Designing a minibinder against a DUF1905 protein

The target is a DUF1905 domain-containing protein from Cryobacterium, and the sequence used here may be one domain of it: MPAQEDYPQNIDTTFTATVTTERNSGWTCVVMPESGVFFGTRKPVKVAGTIDGHPFTATLLPMGDGTHMVPLKAALRKTIGKVIGDEAEVHLDQRFS

The starting design is a helical minibinder of 85 residues: SSEMEAFLRETKDFTEEDFLLYAMMKLLPGSDLDKASEFIDLLLRGVVGSARYREVFELVFGRQSKRAVERFFEYYEAFRRLKAQ

A model of the two together, with the target as the first chain:
Amino acid sequence: MPAQEDYPQNIDTTFTATVTTERNSGWTCVVMPESGVFFGTRKPVKVAGTIDGHPFTATLLPMGDGTHMVPLKAALRKTIGKVIGDEAEVHLDQRFS
Amino acid sequence: SSEMEAFLRETKDFTEEDFLLYAMMKLLPGSDLDKASEFIDLLLRGVVGSARYREVFELVFGRQSKRAVERFFEYYEAFRRLKAQ
Repeated sequence: MPAQEDYPQNIDTTFTATVTTERNSGWTCVVMPESGVFFGTRKPVKVAGTIDGHPFTATLLPMGDGTHMVPLKAALRKTIGKVIGDEAEVHLDQRFS
Repeated sequence: SSEMEAFLRETKDFTEEDFLLYAMMKLLPGSDLDKASEFIDLLLRGVVGSARYREVFELVFGRQSKRAVERFFEYYEAFRRLKAQ
């Protein structure tokens, strides 16, 4: 738990994940493994970074299992050229909440 | 759902934007992320008063299950009441 409210924070984490569909909504996303441990929360987390080298921001949404999903809007998916089943590399470098 | 009830108990820790996005993910099957973002933006800019939220929802999303829409707005109104406390 960040006890201080000094956002934004510099962070540095990289993960590879498969582009998939979130079960309830049908939204296209990638799931950040062990994100609850990394962020110290099971609440939404606003971040910035790159996906396949392209800059993005997103609100990461808790999945209920200790992970968060990274929602991928249509414009971002077109930019990175990825569809369901493809792997993408995500690097996060800032946390805003 | 039990996840939504847990989320509501911690309303002071969430922005309205965070709540809306999470609730749309959990309660509106088959929704579109880009449309969800548009709806949230319209609500947060204060363009639409609360009496017209359902009308704006139908303009942005089109057809949705009446039951799912009712549950979504029940939770959103609960959130707004709790946030105002």

The target's site includes Trp27, Leu61, Pro62, Met69 and Pro71 on strands, Ser25, Lys43, Pro44 and Lys73 in loops, and Ala74 in a helix. Every structure here is computed, and every effect comes from comparing predicted interfaces, with nothing measured. Each step makes one or more replacements in the incumbent, the best design so far.

What happens when the binder's loop residue Ser31 goes to Ala and Asp41, in helix 3, to Glu? Predicted affinity increases, and both replacements enter the incumbent. Position 31 gives up a side-chain hydrogen bond to the target's Trp27 but keeps its backbone one, while position 41 has no lasting contact either way. Elsewhere, binder Asp18 gains a salt bridge to target Lys46, and binder Ala36 leaves Trp27. Neither replacement can be credited alone.

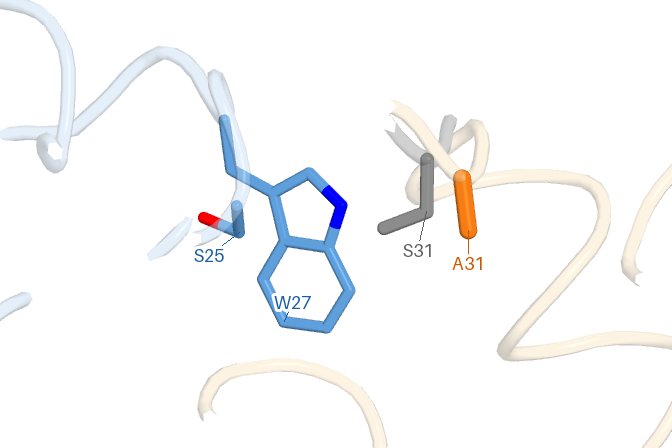
Ser31 to Ala, with the old side chain gray, the new one orange, and the target's Ser25 and Trp27 blue. Dashes in these pictures mark polar contacts in a single prediction; the text goes by what most predictions agree on, which may be fewer bonds.

How does the binder fare with Met25 to Tyr in helix 2 and Ser37 to Asn in helix 3? Computed binding goes down, so the incumbent stays. Like the methionine, Tyr25 lies against the target's Glu22, Ser25, Trp27, Leu61 and Met69, and Asn37 settles against target Lys73, which the serine only grazed. However, binder Met24 loses touch with Trp27. A rigid ring may fit less comfortably than a flexible chain, though Asn37 could also be responsible.

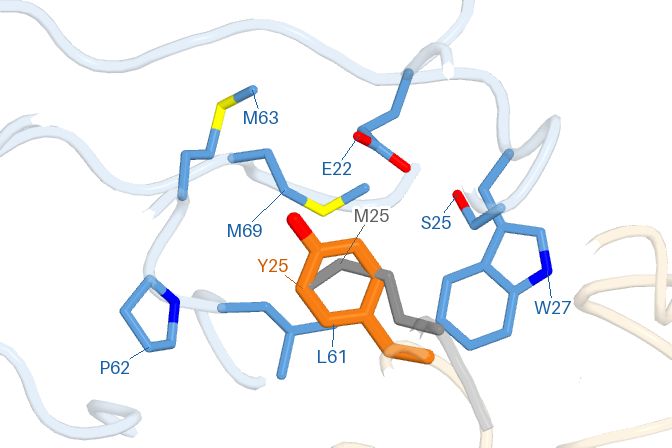
Met25 to Tyr, among target residues including Glu22, Trp27, Leu61 and Met69.

What about Leu33 to Ala, in helix 3? Predicted affinity hardly moves, and the leucine is kept. It touches the target's Trp27, Pro71, Leu72 and Lys73, whereas alanine reaches only Trp27. Neighbours may compensate, since binder Ala36 returns to Trp27 and binder Ser37 forms a hydrogen bond with Lys73.

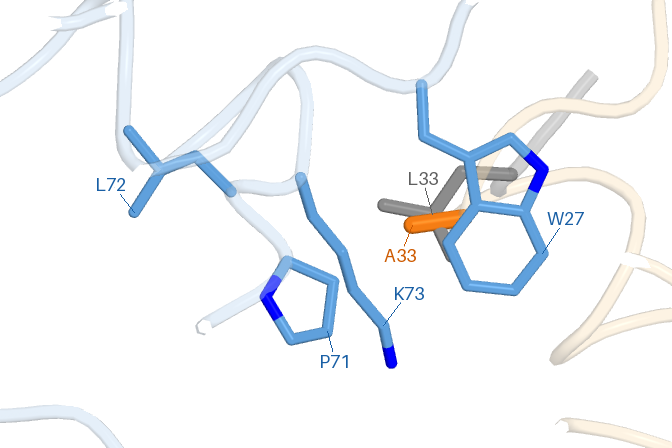
Leu33 to Ala, with the target's Trp27, Pro71, Leu72 and Lys73.

What does Tyr22 to Arg do in helix 2? It is computed to be strongly unfavorable and is discarded. Tyrosine rests on the target's Pro62, which arginine merely brushes. Aromatic rings stack well against proline, and a flexible, charged chain is probably a poor substitute.

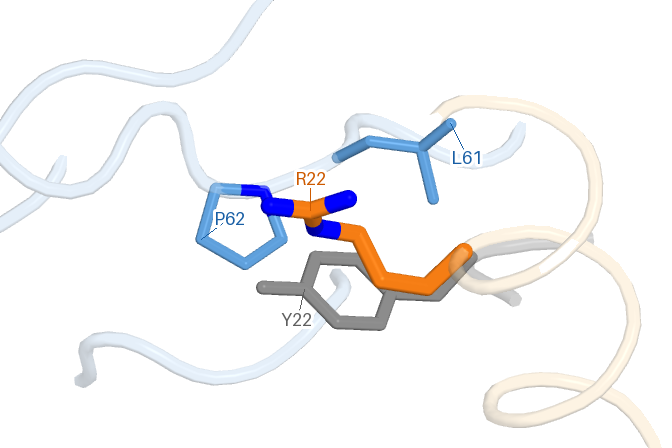
Tyr22 to Arg, beside the target's Leu61 and Pro62.

Suppose Phe14 goes to Leu, in the loop before helix 2, and Met24 to Gln within that helix: what follows? Computed binding goes down sharply, and neither is kept. Phe14 covers the target's Lys43 and Pro44, but leucine holds only Pro44. Binder Asp18 also leaves Pro44, while binder Tyr22 picks up that proline and target Leu61. Gln24 still meets target Trp27, now with a polar side chain. The lost ring, the added polarity or both could explain the drop.

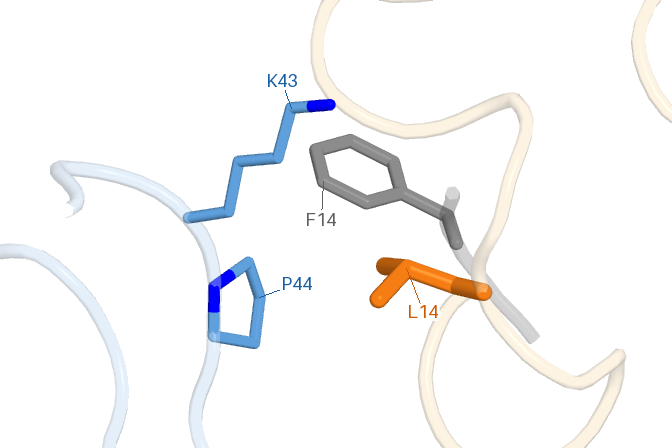
Phe14 to Leu, beside the target's Lys43 and Pro44.

And if Phe7 to Lys, in helix 1, accompanies Tyr22 to Arg? Predicted affinity decreases steeply, leaving the incumbent in place. Position 7 has no stable contact in either design. Arg22 now lies against the target's Pro44 and Pro62, which suggests that contact alone cannot stand in for the tyrosine ring. Since Arg22 was costly by itself, it is the likelier cause.

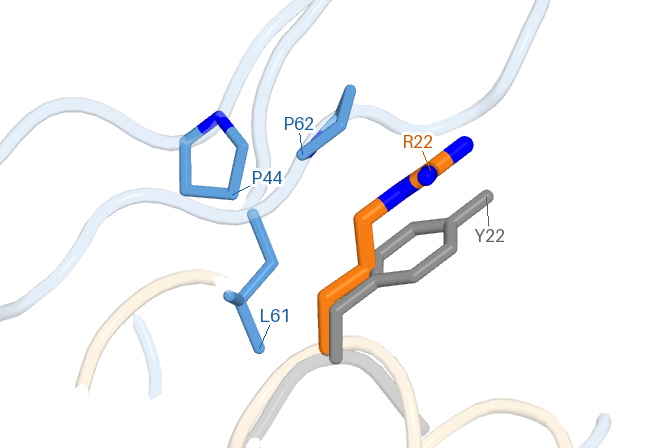
Tyr22 to Arg, with the target's Pro44, Leu61 and Pro62.

What comes of changing the binder's Leu43 to Thr, in helix 3? The replacement is computed to be favorable and joins the incumbent. Neither side chain stays in contact with the target, but binder Asp13 now meets target Lys43, and binder Ala36 regains target Trp27. A small shift in how the helices sit is possible, though the contacts give no direct explanation.

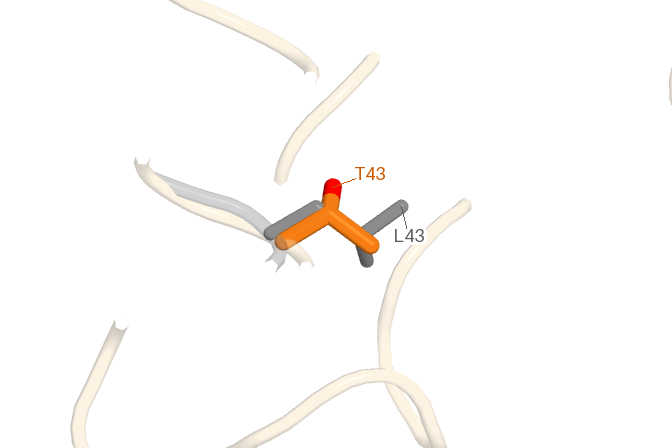
The binder's Leu43 to Thr, with no target residue near enough to draw.

How does this incumbent respond to Arg63 to Gly, in a loop? Computed binding stays about level, so the arginine remains. Neither residue engages the target. Binder Ala36 slips off target Trp27 without evident cost, suggesting that this contact counts for little.

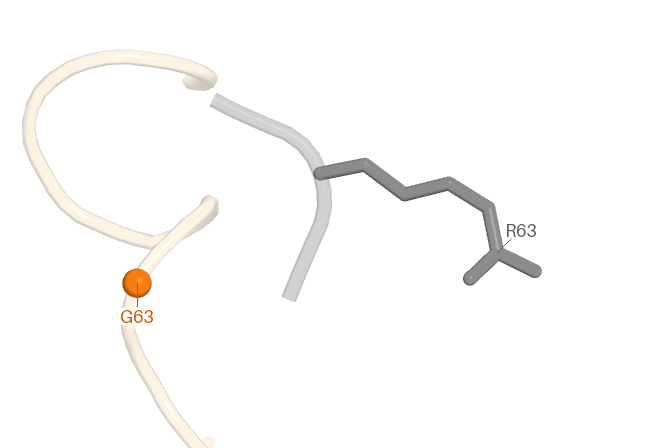
Arg63 to Gly, with the old binder laid onto the new pose and no target residue close enough to draw.

What of Phe14 to Tyr, paired with Arg54 to Glu in helix 4? The pair is computed to be roughly neutral and is not adopted. Tyr14 preserves the contacts with the target's Lys43 and Pro44, as one might expect of a similar ring, and position 54 makes no lasting contact. Binder Asp13 and Ala36 both disengage from the target.

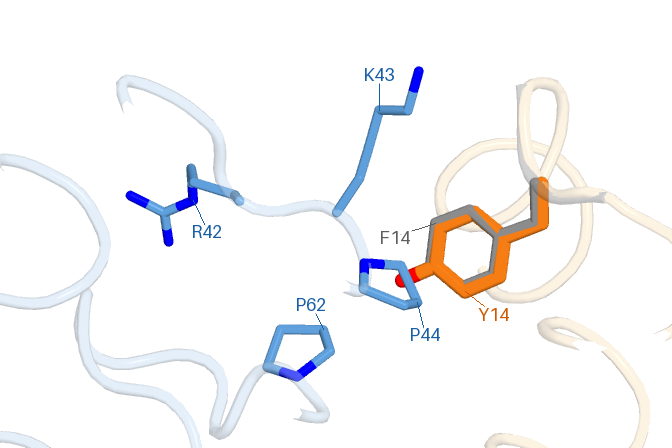
Phe14 to Tyr, with the target's Arg42, Lys43, Pro44 and Pro62.

What if Phe14 to Tyr comes instead with Glu58 to Arg, also in helix 4? Predicted affinity is again about unchanged, and the incumbent stands. The contacts follow the same pattern, with no steady partner for position 58. Together these steps suggest that position 14 accepts either aromatic ring.

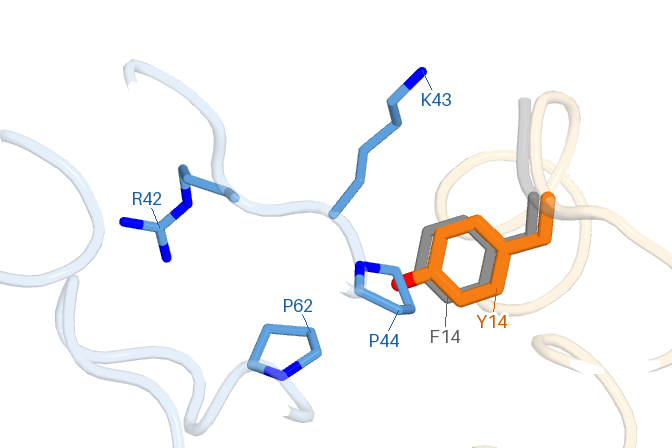
Phe14 to Tyr, near the target's Arg42, Lys43, Pro44 and Pro62.

Where does Asp32 to Asn lead, in the loop before helix 3? Computed binding holds steady, and the aspartate stays. Both residues only skim the target's Trp27, so the charge here seems to contribute little.

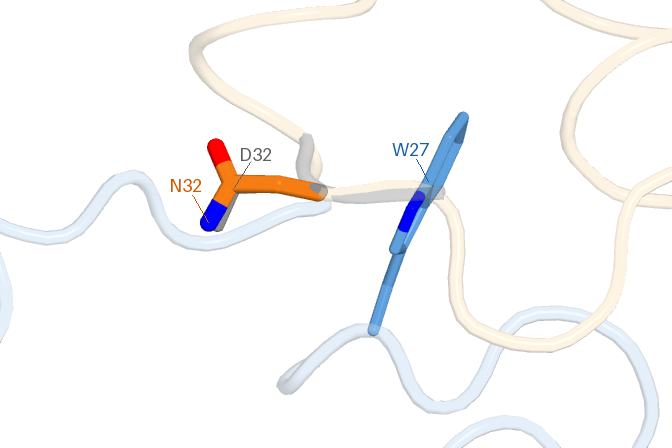
Asp32 to Asn, beside the target's Trp27.

What is the effect of Asp34 to Ala, in helix 3? Predicted affinity decreases, and the replacement is dropped. Aspartate lies against the target's Lys73 and accepts a hydrogen bond from the backbone of Ala74, while alanine keeps neither contact. A carboxylate is a good partner for an exposed backbone amide, particularly beside a lysine, and losing it plausibly explains the result.

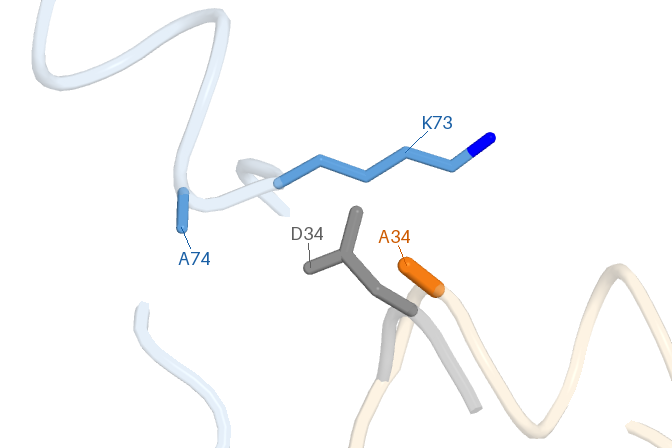
Asp34 to Ala, with the target's Lys73 and Ala74.

How about Gly30 to Thr, in the loop after helix 2? It is computed to make little difference and is left out. The backbone hydrogen bond to the target's Ser25 survives. New ones link the backbones of binder Met25 and Lys26 to target Asn24, and binder Ala31 to that serine, while binder Asp13 and Ala36 lose their contacts. Extra hydrogen bonds may gain little when they replace bonds to water.

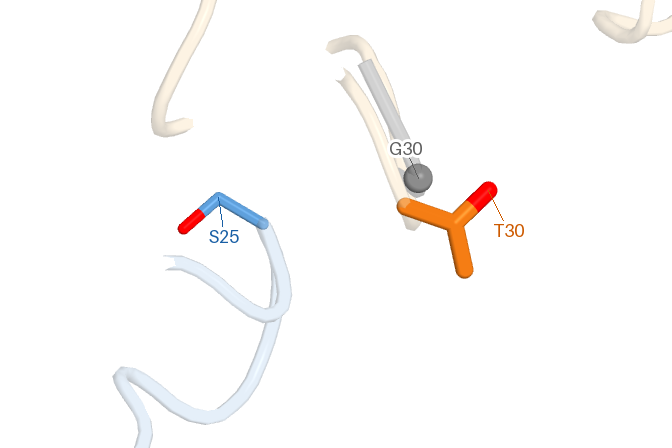
Gly30 to Thr, beside the target's Ser25.

What does Met24 to Phe bring to helix 2? Predicted affinity stays much the same, so methionine is retained. Either side chain leans on the target's Trp27, and the backbone bonds to target Asn24 appear again as binder Asp13 and Ala36 let go. Both nonpolar residues apparently serve about equally well.

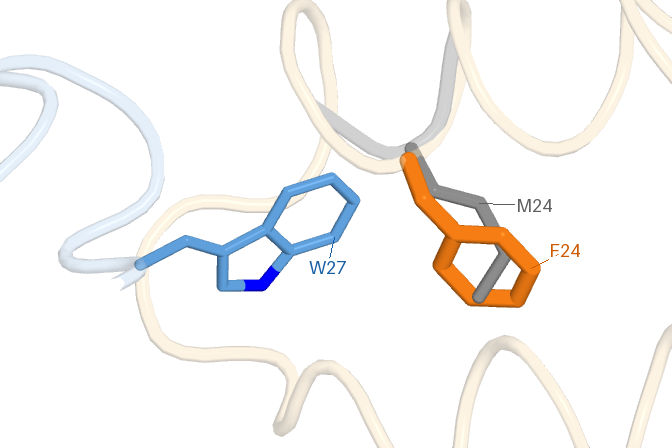
Met24 to Phe, against the target's Trp27.

What happens with Asp18 to Glu in helix 2 and Ala51 to Pro in a loop? Computed binding is essentially unmoved, and neither is carried forward. The longer acid still rests on the target's Pro44, and position 51 has no stable contact. Binder Asp13 gains a backbone hydrogen bond to target Lys43, while binder Ala36 leaves target Trp27.

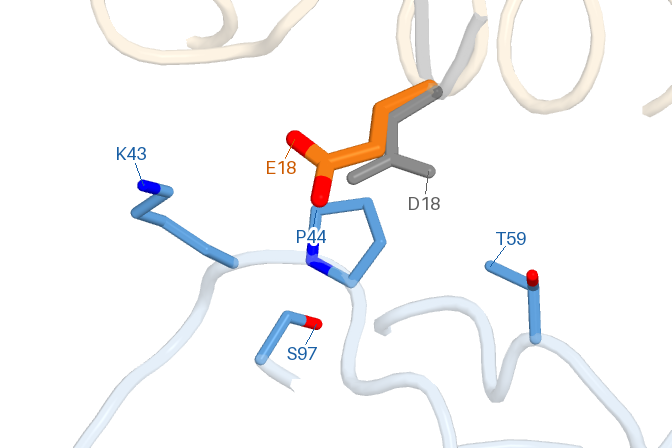
Asp18 to Glu, with the target's Lys43, Pro44, Thr59 and Ser97.

And how do Met25 to Glu and Leu33 to Val fare together? They are computed to be about neutral, and the incumbent remains. Glu25 brings its negative charge near the target's Glu22, but it forms a hydrogen bond with Ser25 and still touches Trp27, Leu61 and Met69. Val33 keeps the leucine's target partners except Leu72. Binder Met24 loses Trp27, and binder Gly30 loses its bond to Ser25. Gains and losses may cancel.

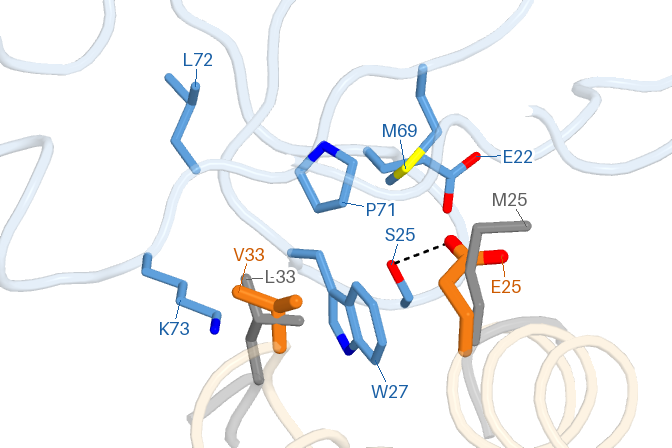
Met25 to Glu and Leu33 to Val, among target residues including Glu22, Ser25, Trp27, Pro71 and Lys73.

The best design overall carries Ser31 to Ala, Asp41 to Glu and Leu43 to Thr. Its interface is modelled with confidence, and its predicted affinity is far above that of the start. Its sequence is: SSEMEAFLRETKDFTEEDFLLYAMMKLLPGADLDKASEFIELTLRGVVGSARYREVFELVFGRQSKRAVERFFEYYEAFRRLKAQ

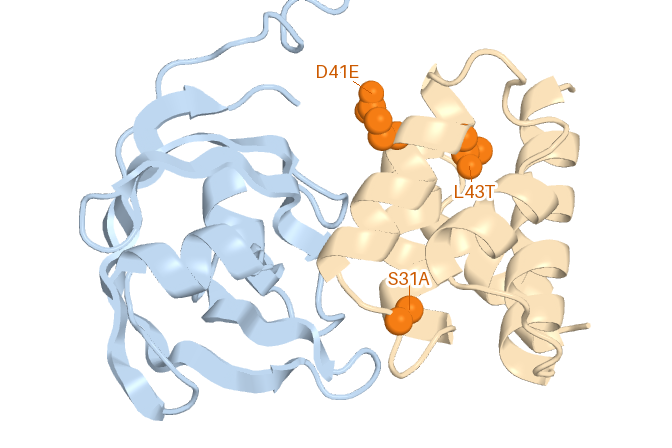
The final complex, with the target pale blue, the binder pale orange and the side chains that differ from the start as orange spheres.

So what does this target want from a binder? The predictions favor an aromatic ring at binder position 22 against target Pro62, and an acceptor such as Asp34 beside target Lys73 and the Ala74 backbone. Less certainly, they favor Phe or Tyr at binder position 14, over target Lys43 and Pro44. The target's Trp27 is surrounded by the binder's nonpolar Leu21, Met24, Met25 and Leu33, while the backbone at positions 30 and 31 bonds to target Ser25 and Trp27. This region allows some variation, including Phe at binder position 24 or Ala at 33.

The predictions argue against Arg at binder position 22 and Ala at 34, and against the pairs Leu14 with Gln24 and Tyr25 with Asn37. They favor keeping the main contacts intact alongside Thr43 and the pairing of Ala31 with Glu41, so positions that make no steady contact with the target deserve attention too.